# Nanobody substitutions against a Bacteroidales Se/S carrier-like protein

The target is a putative Se/S carrier protein-like domain-containing protein from Bacteroidales.

Target sequence: MSQPTKTAVFKTARMVIKADNACRQSGLAVKVIPVPPSVSSDCGMCLEIAAAEVEPFKALMASLNIEMKIYDNNLI

Starting nanobody, numbered sequentially along the chain: QLQLVESGGGLVQAGGSMRLSCAASGSIMTGMWGWHRQAPGKQRELVAAIIRWEAGVDDSVKGRFTISRDNTKNTVYLQMNSLKVEDTAVYYCARRIIKDTVKYYWGQGTQVTVSS

This is the structural model for those sequences.
Amino acid sequence: MSQPTKTAVFKTARMVIKADNACRQSGLAVKVIPVPPSVSSDCGMCLEIAAAEVEPFKALMASLNIEMKIYDNNLI
Amino acid sequence: QLQLVESGGGLVQAGGSMRLSCAASGSIMTGMWGWHRQAPGKQRELVAAIIRWEAGVDDSVKGRFTISRDNTKNTVYLQMNSLKVEDTAVYYCARRIIKDTVKYYWGQGTQVTVSS
């Protein structure tokens, strides 16, 4: 059963890795993926997040002062 | 069809160095590579990742670990310097191609043990 997802982009690969590990430690399911061709980003990798988990994801990033921008995968 | 084979692990004293290798079968040269590790009693964590020319490492290994790739051999490496006992873990190679968002492709893992 497929679920809708969103894409979070970060400024650097280091920030992607930090965010991925923080999500995993907090029980949030995310995947590190290559940035889709339609997304403008300074970094070649990003996180894919289930849409249902976006709000706790945002809260976690804010608590860690991790800047990121979220895109709808349907807008690519 | 895609298979990943890790090698290079083993026992090393703290302060030492070790290089892990991950060779992929097939001819696919594009995509993202990652090294993960799982220490006893801990969750698996992403340690390093590389795509095209861009690479990054986790803060816990910054300055000590470097990820690199050799596209002619379809292989990525993890160079680990200044090893600490807390780096002891099973290290897994993972790969994700741009058209496959369902799962990572994982290797079987290689044990790295850092003794004091």

All structures and outcomes here are computed predictions, and none has been tested experimentally.

## Trial 1

What happens when the starting nanobody, the first template, takes Gly56 to Leu, Val57 to Ile and Ile98 to Tyr?

Predicted binding is weaker, so the template stays. In the template, CDR2 residues Gly56 and Val57 graze the target's helix at Arg14 and Ile17, while Ile98 in CDR3 rests on target Pro34. The larger side chains may fit poorly, but the variant cannot be placed reliably enough to tell.

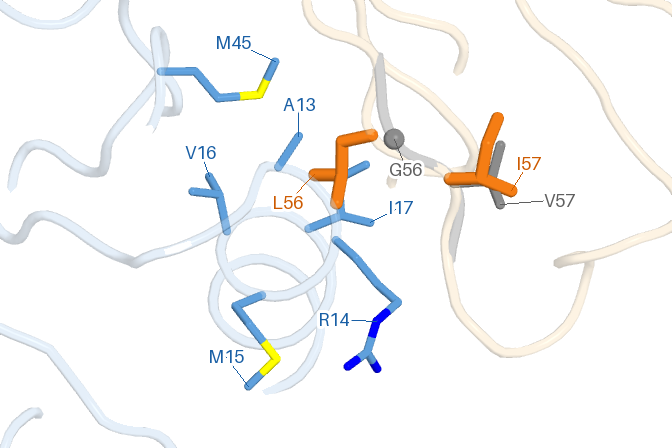
Gly56 to Leu and Val57 to Ile are overlaid on the template's pose, with old side chains gray, new ones orange and target residues, including Ala13, Arg14 and Ile17, blue. The close-ups each come from a single predicted structure, whose polar contacts are dashed; the text counts only contacts that most of the models share.

## Trial 2

How does the binder fare with Gly56 to Met and Tyr104 to Ile?

The pair is predicted to impair binding severely, and no dependable complex emerges. Tyr104 in CDR3 originally only brushes target Val32. Since both Leu and Met at binder position 56 accompany losses, the small size or flexibility of glycine may matter beside the target's helix.

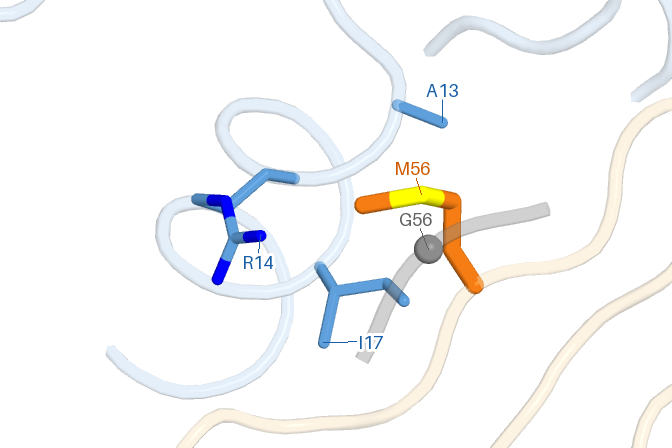
Gly56 to Met is shown with target Ala13, Arg14 and Ile17.

## Trial 3

What follows from Ile50 to Val, Gly56 to Leu and Ile98 to Phe?

Predicted binding is much weaker, with no trustworthy placement of the binder. The template's Ile50, in CDR2, hardly reaches target Met45. As in trial 1, the variant both replaces Gly56 and puts an aromatic ring at the position facing target Pro34, so their effects cannot be separated.

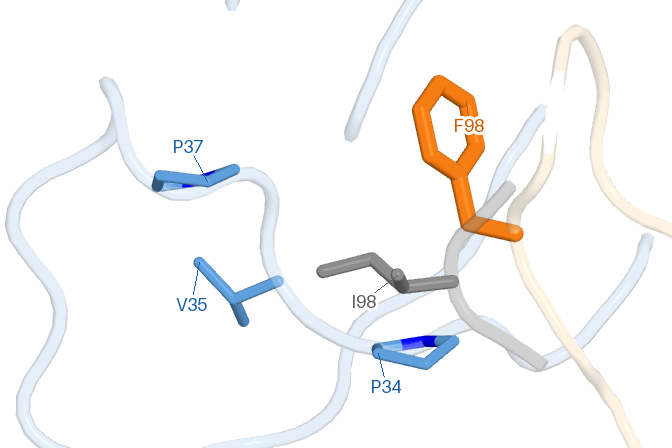
Ile98 to Phe is overlaid on the template's pose near target Pro34, Val35 and Pro37.

## Trial 4

What is the effect of Glu54 to Gly, Arg96 to Leu and Thr101 to Gly?

Predicted binding is about the same, and the template is kept. Glu54 in CDR2 hydrogen-bonds to the backbone of target Ala13 and Gly44, bonds that glycine gives up. In CDR3, Leu96 keeps arginine's packing against target Ile33 and Pro34, while binder Tyr104 takes over contact with target Lys31. This rearrangement may offset the loss. Position 101 has no lasting contact either way.

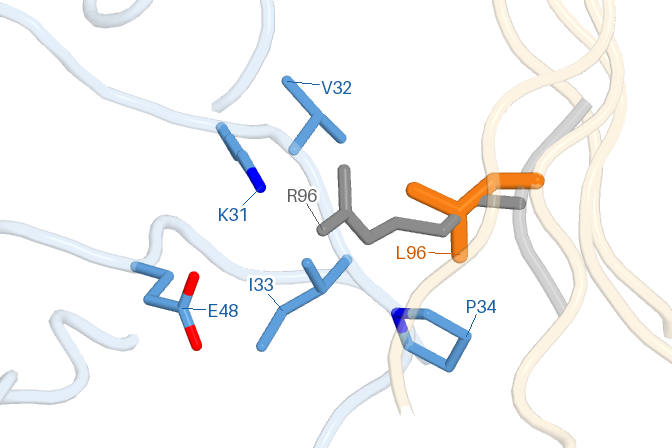
Arg96 to Leu is shown with target Lys31, Ile33 and Pro34.

## Trial 5

How do Ala55 to Ile and Tyr104 to Thr change the design?

They are predicted to improve binding, and this variant becomes the template. Position 55 in CDR2 only skims target Ala13 before and after, and Thr104 has no steady contact. Elsewhere, binder Ile98 gains target Pro36, and binder Val102 replaces Arg96 against target Ile33. The benefit may therefore be indirect, coming from a CDR3 that settles differently on this nonpolar surface.

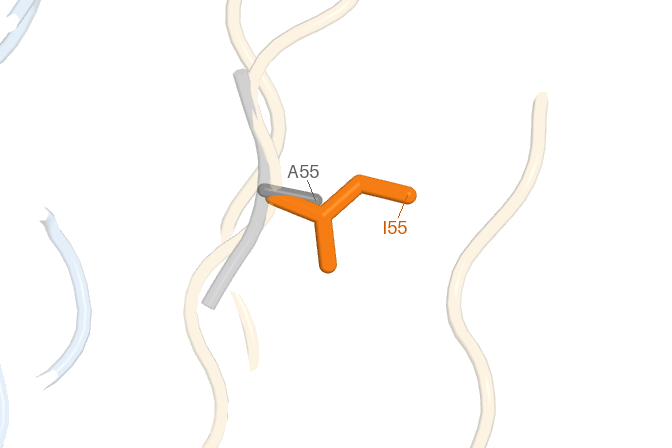
Ala55 to Ile is shown, with no target residue near enough to draw.

## Trial 6

What do Glu54 to Ile and Val102 to Asn do to this template?

Predicted binding becomes far weaker, and the binder's position is uncertain. Isoleucine cannot reproduce the side-chain hydrogen bond from Glu54 to the backbone of target Gly44. Asparagine brings a polar amide where Val102 lies against target Ile33. Either mismatch could contribute.

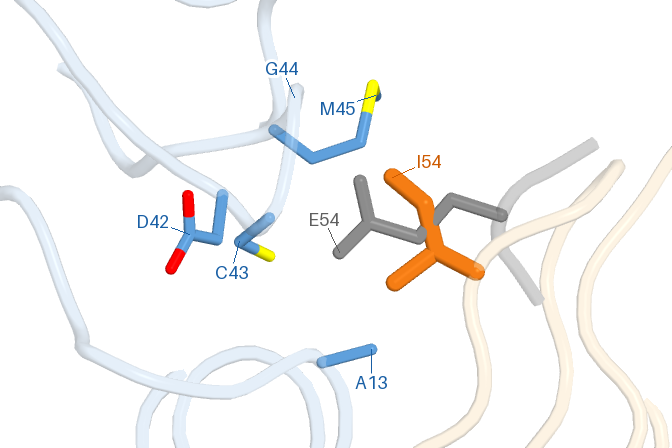
Glu54 to Ile is shown with target Ala13, Cys43 and Gly44.

## Trial 7

Where do Ala49 to Val, Asp58 to Tyr and Thr101 to Leu lead?

Together they are predicted to impair binding. In CDR2, Val49 still meets target Met45. Tyr58 trades aspartate's hydrogen bond with target Asn21 for one with Asp20, and lies along the target's Ile17, Asp20 and Asn21. However, binder Leu46 loses its packing on target Ile17, as does binder Glu54 on target Ala13. The ring may gain its contacts at the expense of others.

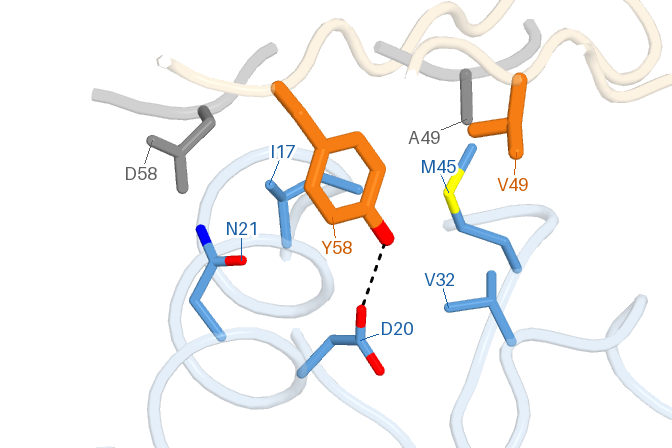
Asp58 to Tyr and Ala49 to Val are shown with target Ile17, Asp20, Asn21 and Met45.

## Trial 8

What comes of Ile51 to Val, Arg96 to Leu and Ile98 to Asn?

The variant has weaker predicted binding. Val51 in CDR2 exchanges target Pro34 for Met45. Leu96 meets target Lys31 and Ile33 but lacks arginine's hydrogen bond to the backbone of target Val32. Asn98 keeps target Pro34 while losing Pro36 and Leu75. Since Leu96 also appears in the neutral trial 4, altered packing at 51 or 98 is a plausible cause.

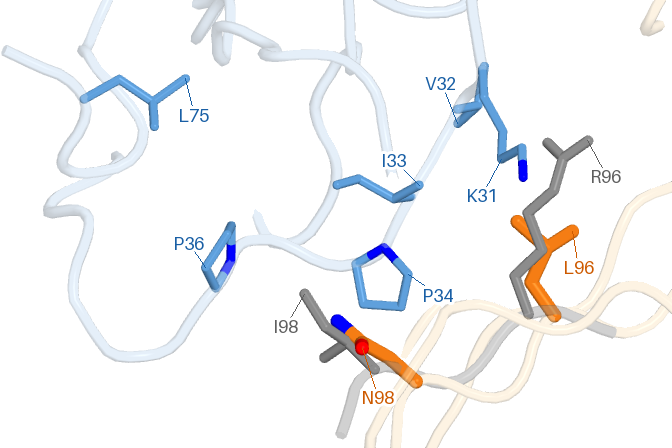
Arg96 to Leu and Ile98 to Asn are shown with target Lys31, Val32, Pro34, Pro36 and Leu75.

## Trial 9

How does the template respond to Met32 to Ile, Ile51 to Gln and Val57 to Tyr?

Predicted binding is much stronger, and all three substitutions enter the template. Ile32 in CDR1 covers the same target residues as methionine: Val32, Ile33, Pro34 and Met45. Gln51 keeps target Pro34 but leaves Gly44, and Tyr57 remains at the fringe of target Arg14 and Ile17. Binder Leu46 and Arg96 lose contacts with target Val32.

Binder Lys62 also no longer sits near target Arg14, which may ease repulsion between their positive charges, and the stiffer isoleucine may suit the nonpolar patch. Still, the contacts do not fully explain so large a gain, and no single substitution can be credited.

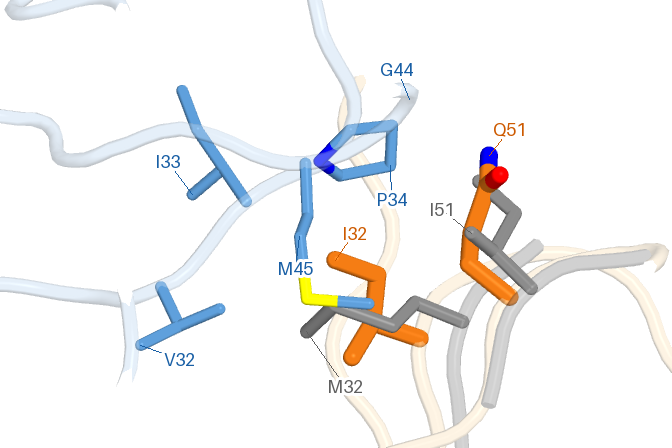
Met32 to Ile and Ile51 to Gln are shown with target Val32, Ile33, Pro34, Gly44 and Met45.

## Trial 10

What happens with Glu54 to Gly, Ile55 to Thr and Ile98 to Phe?

The set is predicted to impair binding greatly and yields no reliable complex. Glycine removes the side chain that bonds to target Gly44, threonine alters a marginal contact with target Ala13, and phenylalanine adds bulk where Ile98 fits against target Ile33 and Pro34. Their separate costs are unknown.

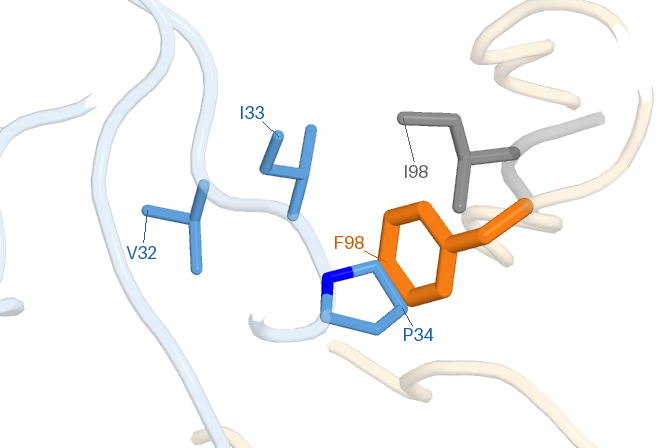
Ile98 to Phe is overlaid on the template's pose near target Val32, Ile33 and Pro34.

## Trial 11

What if the only substitutions are Glu54 to Gly and Arg96 to Leu?

Predicted binding is far weaker, and the binder finds no convincing placement. In the template, Glu54 engages target Ala13, Cys43 and Gly44, while Arg96 leans on target Lys31. The same pair is tolerated in trial 4, on the starting template and alongside Thr101 to Gly, so its effect appears to depend on the surrounding sequence.

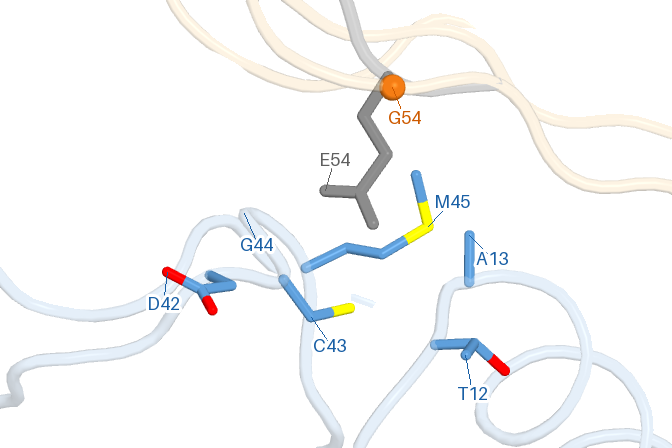
Glu54 to Gly is overlaid on the template's pose near target Ala13, Cys43 and Gly44.

## Trial 12

How do Ile32 to Trp and Ala49 to Ile compare with the template?

They give much weaker predicted binding, without a credible bound arrangement. Binder Ile32 and Ala49 both press against target Met45, so enlarging them together probably overfills the space around it. A nonpolar surface does not necessarily have room for more nonpolar bulk.

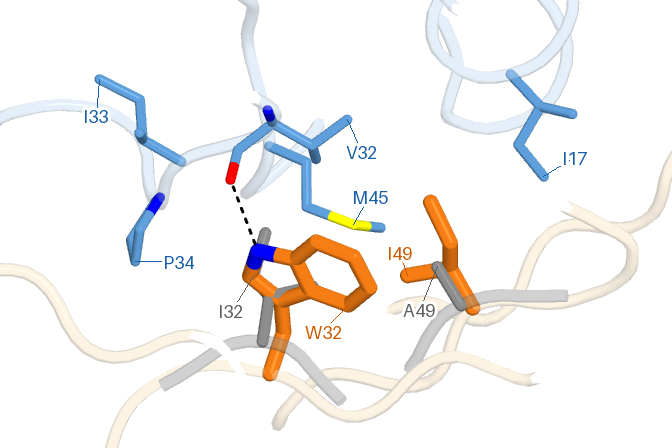
Ile32 to Trp and Ala49 to Ile are shown with target Ile17, Val32, Pro34 and Met45.

## Trial 13

What results from Thr30 to Gly, Gln51 to Leu and Arg96 to Leu?

Predicted binding is essentially unchanged, so the template stands. Position 30 in CDR1 makes no persistent contact. Leu51 keeps target Pro34 and adds Gly44 and Met45. Position 96 shifts from target Lys31 to Ile33, which binder Val102 releases. These changes may balance, and the tolerance of Leu96 here points to the loss of Glu54 as the likelier problem in trial 11.

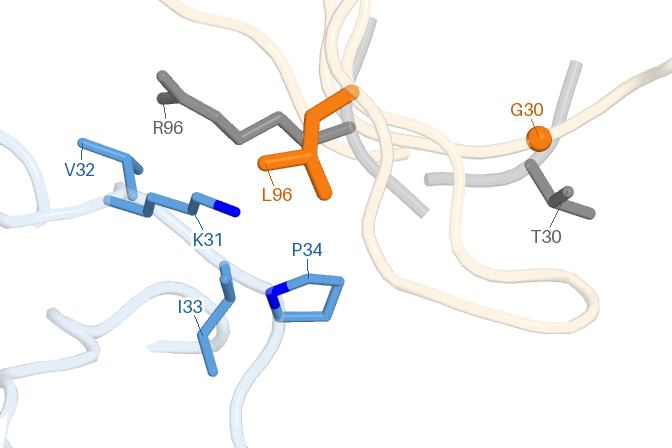
Arg96 to Leu and Thr30 to Gly are shown with target Lys31, Val32, Ile33 and Pro34.

## Trial 14

What is the outcome of Tyr57 to His and Asp58 to Glu?

These substitutions are predicted to impair binding sharply. His57, like tyrosine, only grazes target Arg14 and Ile17. Glu58 rests on target Ile17 and lacks aspartate's hydrogen bond to target Asn21. The charge is preserved, but the extra methylene may carry the carboxylate out of register with its partner.

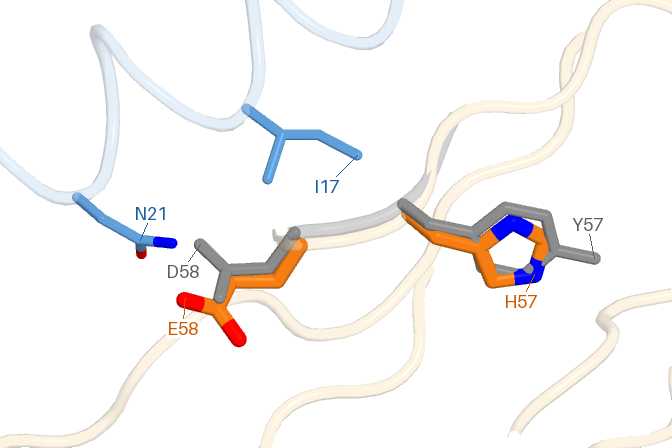
Asp58 to Glu and Tyr57 to His are shown with target Ile17 and Asn21.

## Trial 15

How does the design fare with Gln51 to Thr and Val102 to Lys?

Its predicted binding is much weaker. Thr51 leaves target Pro34 for Gly44 and Met45. Val102 lies against target Lys31 and Ile33, whereas Lys102 scarcely reaches Lys31, perhaps because like charges repel. Binder Ile32 also loses target Val32. New hydrogen bonds from binder Glu54 and Arg96 to the target's backbone, and packing of binder Gln43 on target Arg24, apparently do not compensate.

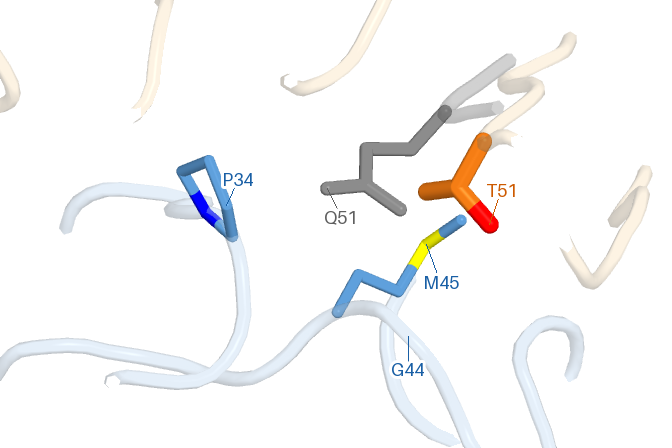
Gln51 to Thr is shown with target Pro34, Gly44 and Met45.

## Trial 16

What do Gln51 to Leu, Glu54 to Gly and Val102 to Gly bring about?

They are predicted to impair binding heavily, leaving the bound geometry unresolved. Leu51 is tolerated in trial 13, so suspicion falls on the glycines. One removes the hydrogen bond to target Gly44, and the other removes the side chain that covers target Lys31 and Ile33.

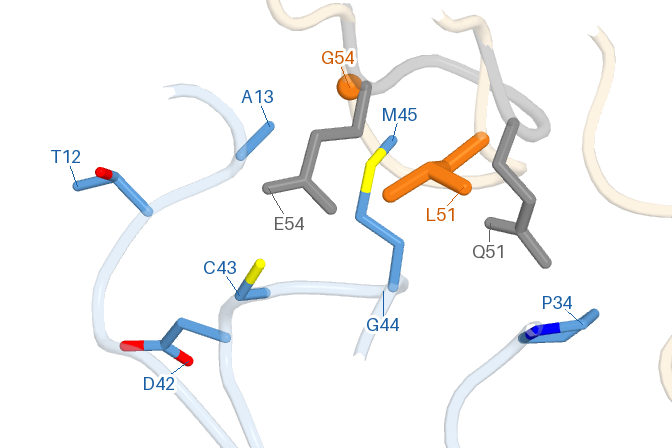
Gln51 to Leu and Glu54 to Gly are overlaid on the template's pose near target Ala13, Pro34, Cys43 and Gly44.

## Trial 17

Where do Ile32 to Asn and Tyr57 to Met leave the binder?

Predicted binding is far weaker, and the complex cannot be modelled with confidence. Asparagine's amide is probably a poor partner for target Val32, Ile33, Pro34 and Met45, all nonpolar. Losing Tyr57 may also matter, although it touches the target only lightly.

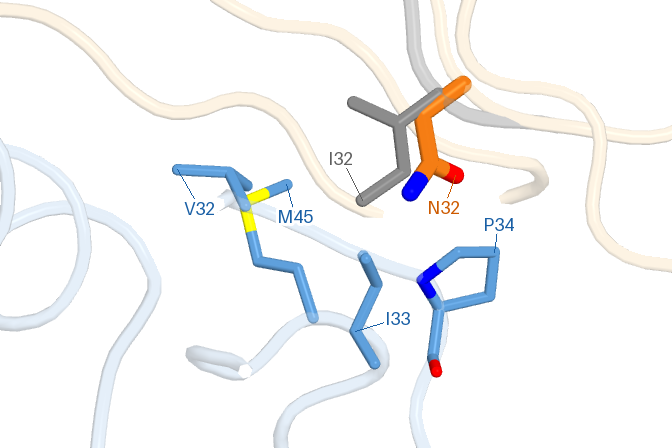
Ile32 to Asn is overlaid on the template's pose near target Val32, Ile33, Pro34 and Met45.

## Trial 18

What follows from Glu54 to Ser, Tyr57 to Arg and Arg96 to Ser?

The combination makes predicted binding much weaker. Ser54 bonds to the backbone of target Cys43 instead of Gly44 and no longer packs against target Ala13. Ser96 loses target Lys31. Arg57 stays peripheral but brings a positive charge near target Arg14. Shortened reach and repulsion could both play a part.

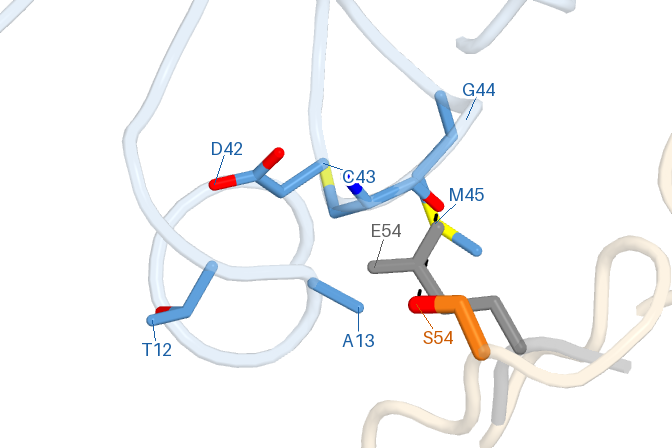
Glu54 to Ser is shown with target Ala13, Cys43 and Gly44.

## The final design and what the target favors

The best design is the template from trial 9, with much stronger predicted binding than the start and a moderately confident interface. It carries Met32 to Ile, Ile51 to Gln, Ala55 to Ile, Val57 to Tyr and Tyr104 to Thr.

Final sequence: QLQLVESGGGLVQAGGSMRLSCAASGSIMTGIWGWHRQAPGKQRELVAAIQRWEIGYDDSVKGRFTISRDNTKNTVYLQMNSLKVEDTAVYYCARRIIKDTVKTYWGQGTQVTVSS

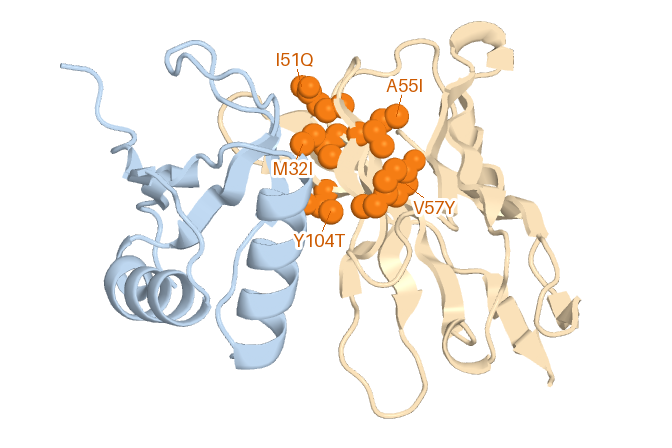
The whole complex shows the target in pale blue, the binder in pale orange and side chains that differ from the start as orange spheres.

Because every trial combines substitutions, preferences at single positions are inferences. Along the target's strand from Lys31 to Pro34 and the adjoining Met45, the predictions favor modest nonpolar side chains on the binder: Ile32, Ile98, Val102 and a small Ala49. Binder position 51 accepts Gln or Leu, both of which reach target Pro34, and position 96 can be Arg or Leu.

Around this patch, they favor polar groups of suitable length. Binder Glu54 bonds to the backbone of target Gly44, Asp58 bonds to target Asn21, and framework Asp59 forms a salt bridge with target Arg14. The framework also supplies Leu46 against target Ile17, and backbone hydrogen bonds link binder Arg44 and Leu46 to target Arg24 and Asn21, respectively.

The predictions disfavor variants with Trp or Asn at binder position 32, larger residues at 49, 56 or 58, aromatics or Asn at 98, and Asn, Lys or Gly at 102. They also favor keeping Glu54, whose replacement is tolerated only in one variant of the starting design.